# Nanobody variants against ribosome-binding factor A

A helix-borne lysine, flanked by leucines and aspartates, anchors the modelled nanobody site on ribosome-binding factor A from Ignavibacteriota. All structures and changes in binding described here are computed, not measured experimentally.

Target sequence: MMSVRLNKINALLKEELSLIFLHKLQDPAIGLITITGVKVSPDLKVAKVYVSVYDKGLREDILNKLTDLRGLIRGQLAQRVRNIRRMPELNFYIDDTLDYVEKIENIFREIHKDDNKQDE

Starting nanobody: QVQLQESGGGLVQPGGSLRLSCAASGFSFILSTMSWVRQAPGEGREWVSSIEGYNRRAYYADSVKGRFTIARDNVKNTLYLLMDSLKSDDTAVYYCARSLSLRRPPDSWGQGTQVTVSS

Modelled complex:
Amino acid sequence: MMSVRLNKINALLKEELSLIFLHKLQDPAIGLITITGVKVSPDLKVAKVYVSVYDKGLREDILNKLTDLRGLIRGQLAQRVRNIRRMPELNFYIDDTLDYVEKIENIFREIHKDDNKQDE
Amino acid sequence: QVQLQESGGGLVQPGGSLRLSCAASGFSFILSTMSWVRQAPGEGREWVSSIEGYNRRAYYADSVKGRFTIARDNVKNTLYLLMDSLKSDDTAVYYCARSLSLRRPPDSWGQGTQVTVSS
């Protein structure tokens, strides 16, 4: 019951934050900033927002910028999602899952490089 | 497409005032540090002022401190330079420039607007 509600809130906030980022935070010098996950606390007071930034060299700068914009982003989110009585505070984190997948794929390629590598 | 378009330049007498504007599009204005840079005839580019996107903290070259005010409108994606107590030394083409932070060089420039201060 509670996890179904939290999962619905997580999905809603992820979708709406993704739209805010798409419409207001696009930048060709940064590339794509992707919301990869939202985890709202059970008391609905805080939401962890995981973002992916492809360029590793920009990640600290982007995280700092998003953290500084937390109030503005939360306000825009609250305008878009009026059925939540009290919008949680947002905390931003870098999602390095793509780096991990990339690392695993490189290890997998090295393991199979001599044995099973297919051209197609 | 990144676009920066300056306007508001002109001819003014010493002691006069001007307001420059820079309309921005094609990038995230609120994430950007915006700057004014000027170039007098036969000289290199001189940094004038910068303003951060999120906290709007402003920075000024000593030569303009107290006379110029940088401002931004993050709703209209517009950068401003309010110039008071103009001197002949302020005569230059004024450029709007964008960088991702104060620590990074500008990656986009406008075409410039001419300011001429003459008696």

That lysine, target K65, initially hydrogen-bonds to the backbones of binder L31 in CDR1 and L100 in CDR3. Each mutant is built on and compared with the current lead, the best design so far. Mutated residues always belong to the binder, and the residues they contact to the target.

## 1. F27L/R104F

F27 in CDR1 grazes target Q26, D27 and P28, while R104 in CDR3 forms a salt bridge with D61. Predicted affinity is higher, and this mutant becomes the current lead. L27 only brushes D27, and F104 packs against L58. Nonpolar contact may offset the lost bridge, but neither mutation is tested alone.

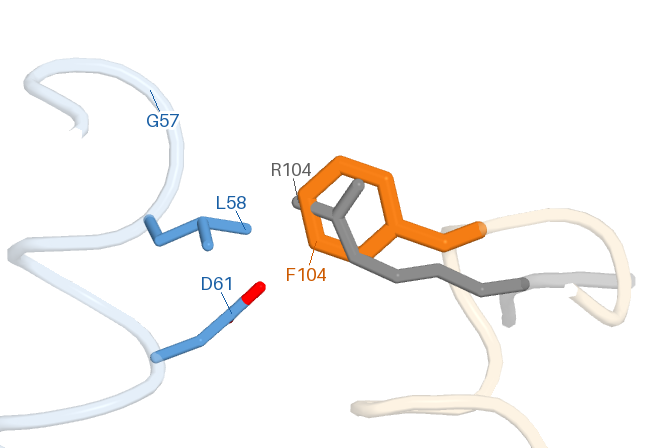
R104F near target G57, L58 and D61, with the old side chain gray, the new one orange and target residues blue. The close-ups each come from a single predicted structure, whose polar contacts are dashed; the text goes by what most predictions agree on, which may be fewer bonds.

## 2. S28N/N55G

S28 in CDR1 lies against target L25 and D27, its backbone hydrogen-bonded to D27, while N55 in CDR2 skims D68. Predicted affinity is much lower, and the mutant cannot be placed reliably. Glycine may loosen CDR2, though the two effects are not separated.

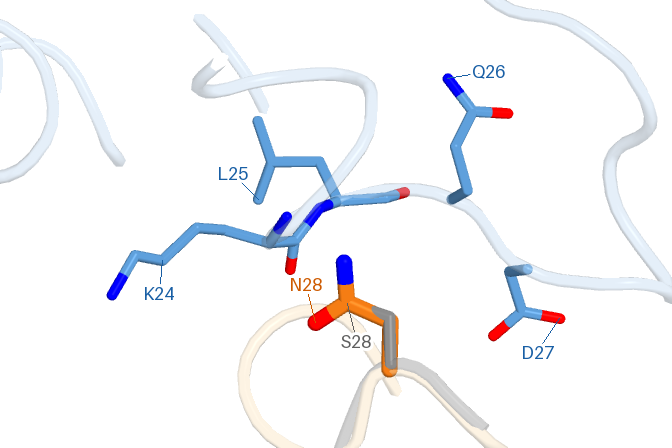
S28N overlaid on the earlier design's pose, beside target K24 to D27.

## 3. S28N/I30L/F104R

Binder S28 contacts target L25 and D27, binder I30 meets L69, and F104 rests on L58. With higher predicted affinity, all three mutations carry forward. N28 hydrogen-bonds to the backbones of K24 and Q26, L30 retains L69, and R104 keeps L58 while bonding to the G57 backbone. The new amide plausibly suits the exposed target backbone, and its presence here points to N55G as the likelier problem in mutant 2.

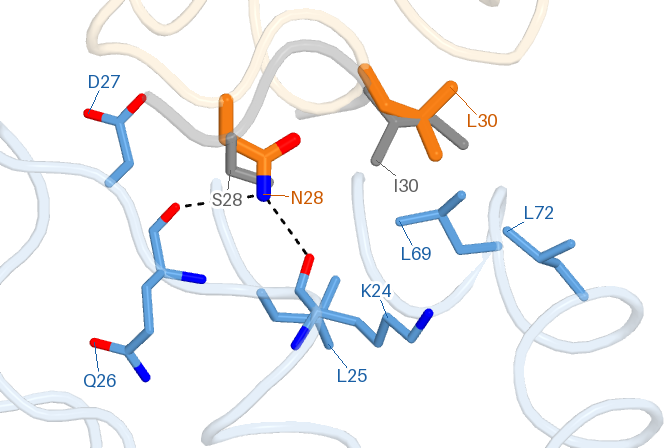
S28N and I30L with target K24, Q26, D27 and L69.

## 4. L27F/Y54H

L27 lightly touches target D27 and P28, and Y54 in CDR2 covers D68, L69 and L72. Predicted affinity is lower, so the current lead stands. F27 remains peripheral. H54 contacts K65, D68 and L69 and hydrogen-bonds to D68, but the L72 contact and binder N55's bond to D68 disappear, which may explain the decline.

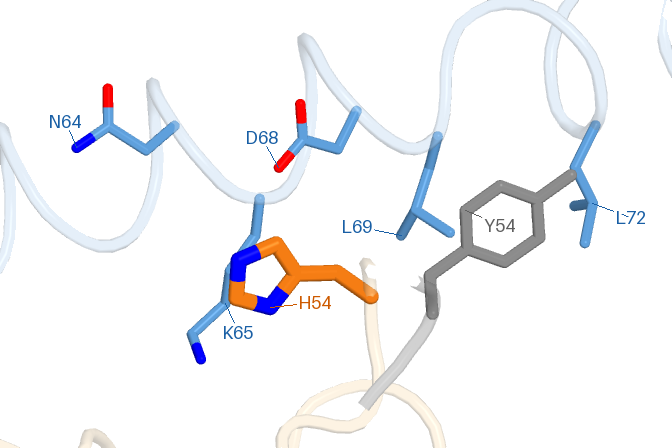
Y54H among target K65, D68, L69 and L72.

## 5. N28A/S32N

N28 bonds to the target backbone at K24 and Q26, whereas S32 in CDR1 scarcely reaches D27. The pair gives far lower predicted affinity and no dependable pose. A likely contributor is that alanine cannot make the amide's hydrogen bonds.

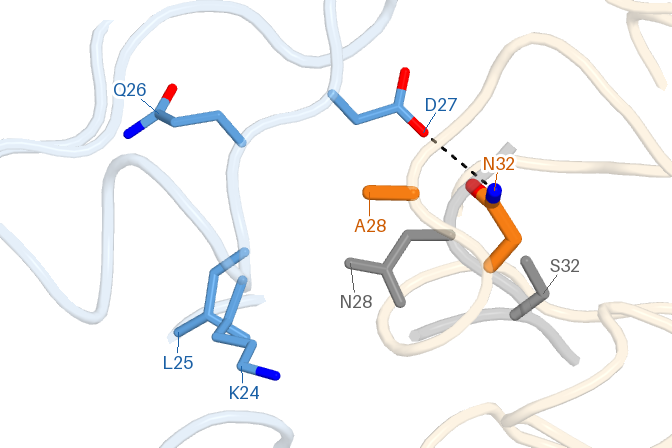
N28A and S32N beside target K24 to D27.

## 6. N28H/L30M

N28 engages target K24, Q26 and D27, and L30 sits against L69. Predicted affinity is sharply lower, with the binding orientation unresolved. Histidine may fail to reproduce the amide's bonding geometry, although methionine could also contribute.

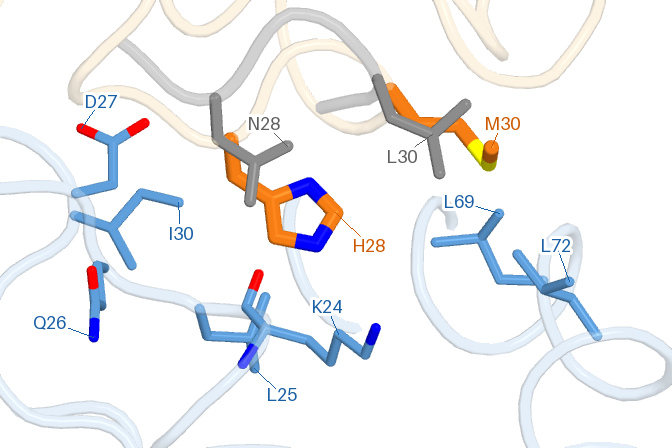
N28H and L30M with target K24, Q26, D27 and L69.

## 7. S101N/R104N

In CDR3, S101 hydrogen-bonds to target D61, while R104 contacts L58 and the G57 backbone. This mutant has much lower predicted affinity and an uncertain placement. Asparagine may be too bulky at 101, too short at 104, or both.

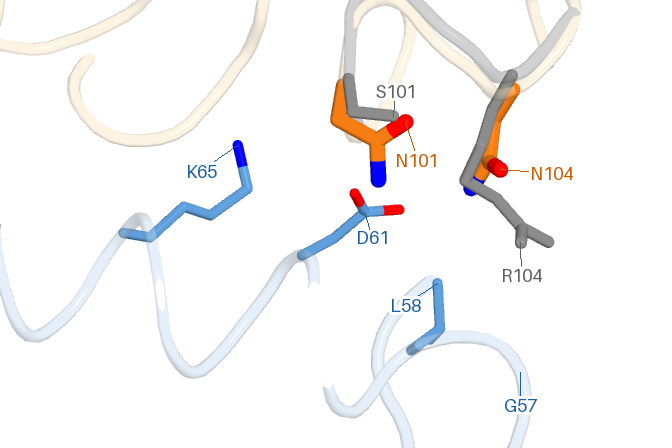
S101N and R104N overlaid on the earlier pose, near target G57, L58 and D61.

## 8. N28T/L100P

N28 bonds to target K24 and Q26, and L100 nestles against A29, I30 and L58 with its backbone bonded to K65. Predicted affinity is far lower, and no reliable complex emerges. Proline could distort CDR3, while threonine may not reach asparagine's partners.

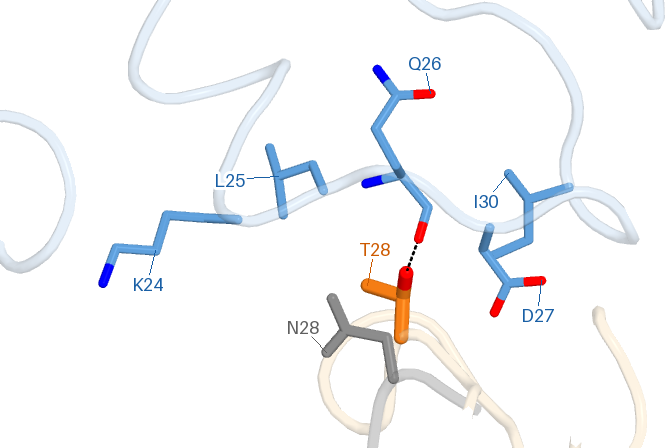
N28T beside target K24 to D27 and I30.

## 9. T33V/L100V

T33 in CDR1 has no consistent partner, and L100 occupies the patch formed by target A29, I30 and L58. Predicted affinity is higher, making this the current lead. V100 preserves leucine's contacts, and V33 just reaches K65. Binder L31 trades packing against K65 for target I30, and binder R104 gains a salt bridge to D55. The smaller side chain at 100 may let the loops settle differently, but T33V could share the credit.

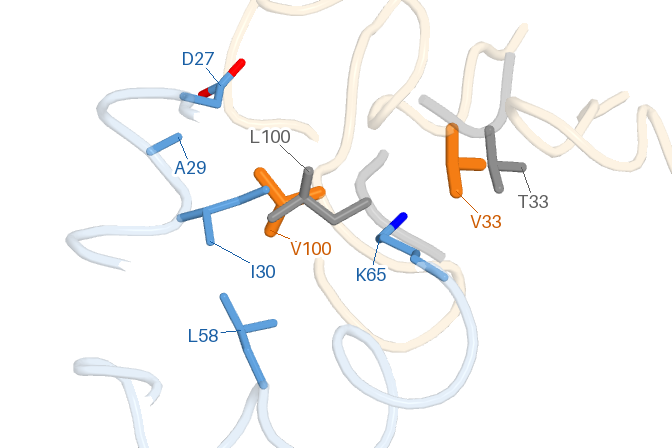
L100V and T33V with target A29, I30, L58 and K65.

## 10. L31T/S101R

L31 lies against target L25 and I30, while S101 hydrogen-bonds to D61. The result is much lower predicted affinity, without a trustworthy pose. Threonine offers less nonpolar surface, and arginine may crowd the interface despite complementing the charge of D61.

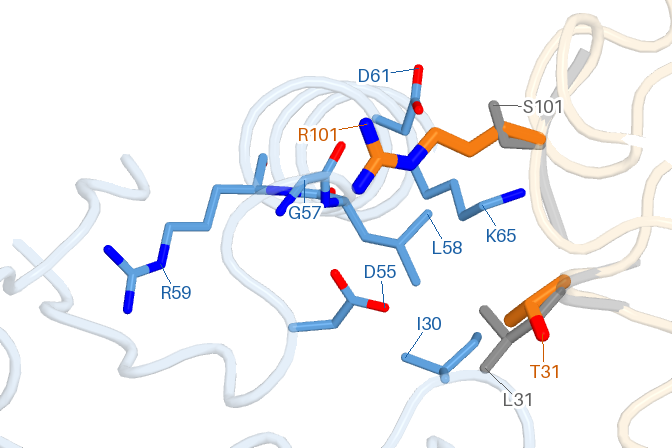
L31T and S101R overlaid on the earlier pose, near target I30, L58, D61 and K65.

## 11. N28W/R104Y

N28 bonds to the backbones of target K24 and Q26, and R104 pairs with D55 while touching L58. Predicted affinity is markedly lower. W28 reaches L25, L66 and L69, and Y104 keeps L58, but the amide's bonds, the salt bridge and binder N55's bond to D68 vanish. Added nonpolar packing apparently cannot replace these polar interactions.

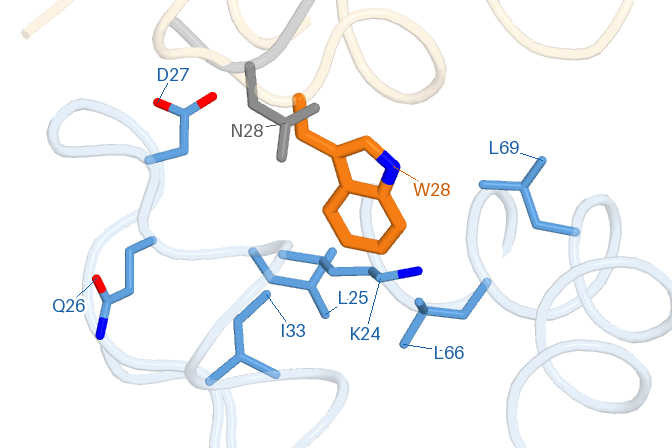
N28W among target K24 to D27, L66 and L69.

## 12. L31D/V100I

L31 contacts target L25 and I30, and V100 contacts A29, I30 and L58. Here predicted affinity is far lower and the pose is uncertain. Placing a carboxylate against nonpolar residues is probably costlier than the modest enlargement at 100, though neither is isolated.

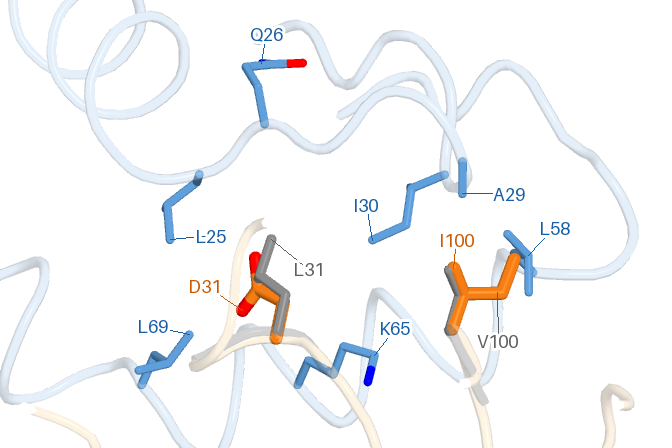
L31D and V100I overlaid on the earlier pose, near target L25, A29, I30 and L58.

## 13. S101Y/R104K

S101 bonds to target D61, while R104 engages D55 and L58. Much lower predicted affinity follows. Y101 contacts L58, D61, I62 and K65 and bonds to the target I30 backbone, and K104 pairs with D61. However, binder N28 loses its bonds to K24 and D27, and binder L30 leaves L69, suggesting that accommodating the altered CDR3 displaces CDR1.

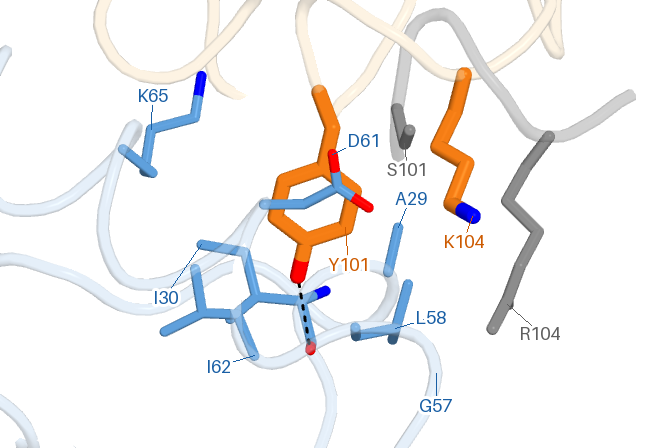
S101Y and R104K with target I30, L58, D61, I62 and K65.

## 14. N55K/R104Y

Binder N55 hydrogen-bonds to target D68, and R104 forms a salt bridge with target D55. Predicted affinity is far lower, even though K55 pairs with D68 and Y104 contacts L58 and the G57 backbone. Losing the D55 bridge may matter, but an aromatic residue at 104 is tolerated in mutant 1, so the contacts do not fully explain the drop.

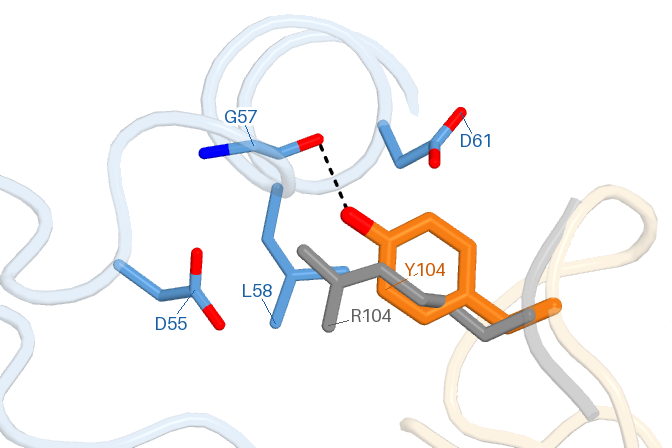
R104Y near target D55, G57, L58 and D61.

## 15. L31F/R103T

L31 rests on target L25 and I30, and R103 in CDR3 forms salt bridges with E60 and D61. The mutant's predicted affinity is much lower. F31 keeps leucine's partners and adds packing with I33, I62, K65, L66 and L69, while T103 makes no lasting contact. Binder N28 also loses its Q26 bond. Lost charge pairing, a ring that shifts CDR1, or both may be responsible.

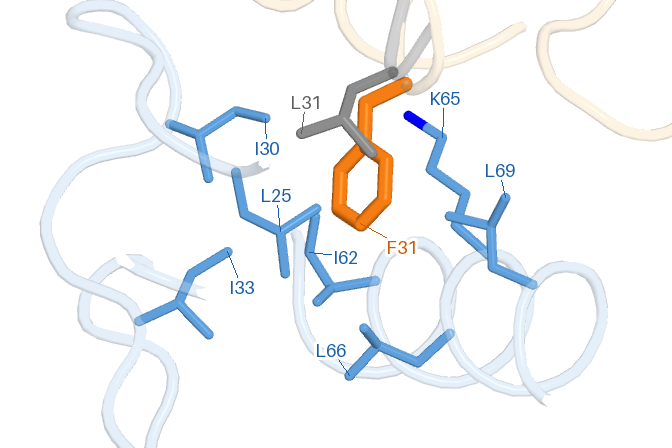
L31F among target L25, I30, I33, I62, K65, L66 and L69.

## 16. L27F/L31N/S101T

L27 grazes target D27, L31 meets L25 and I30, and S101 bonds to D61. Predicted affinity is sharply lower, and no clear binding mode is found. A polar amide at 31 seems poorly suited to its nonpolar surroundings, though the other mutations may add to the loss.

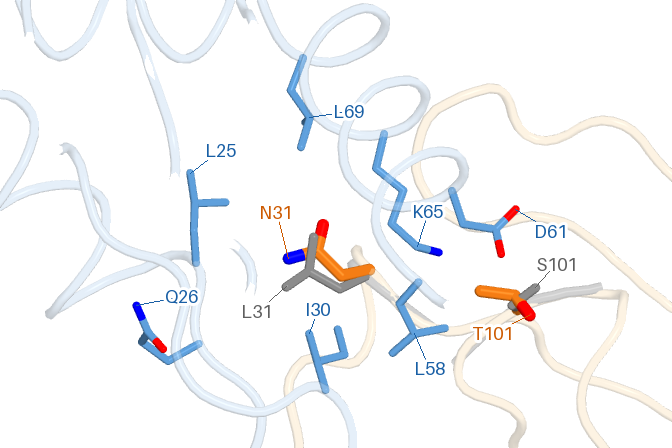
L31N and S101T overlaid on the earlier pose, near target L25, I30 and D61.

## 17. N28S/S101K/R104K

N28 bonds to target K24 and Q26, S101 to D61, and R104 pairs with D55. Together the mutations give far lower predicted affinity and no reliable placement. Earlier leads accommodate serine at 28, so suspicion falls more on the lysines, particularly the long side chain at 101.

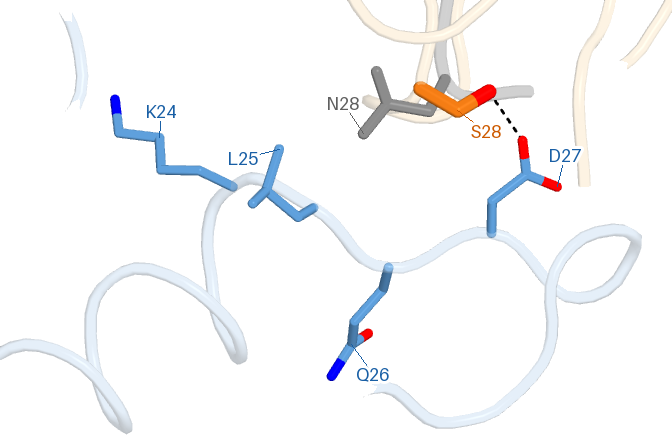
N28S beside target K24 to D27.

## The resulting design and what the target favors

Mutant 9 is the best design overall, with far higher predicted affinity than the start and a confidently modelled interface. It carries F27L/S28N/I30L/T33V/L100V, with position 104 restored to arginine.

Final sequence: QVQLQESGGGLVQPGGSLRLSCAASGLNFLLSVMSWVRQAPGEGREWVSSIEGYNRRAYYADSVKGRFTIARDNVKNTLYLLMDSLKSDDTAVYYCARSVSLRRPPDSWGQGTQVTVSS

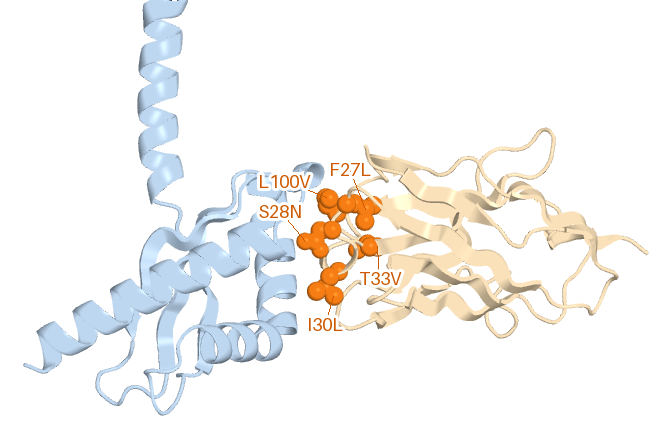
The final complex, with the target pale blue, the binder pale orange and side chains that differ from the start as orange spheres.

The predictions favor moderately sized aliphatic side chains at the center of the interface: binder L30 on target L69, L31 on target L25 and I30, and V100 on target A29, I30 and L58. The backbones at binder positions 31 and 100 hold target K65, and binder Y54 adds aromatic packing against D68 and L69.

Around this center, they favor compact hydrogen-bonding residues: binder N28 for the target's K24 and Q26 backbones, N55 for target D68, and S101 for target D61. Binder arginines complement the acidic rim, with R98 meeting target D27, R103 meeting E60 and D61, and R104 meeting D55.

Designs fare worse in the predictions when they place polar residues at 31, enlarge 101, put proline at 100, or give up N28, N55 or R103. Because the mutations come in combinations, these individual preferences remain inferences. Large aromatics at 28, 31 or 101 deserve particular caution, since each adds contacts in a mutant that loses existing hydrogen bonds and has much lower predicted affinity.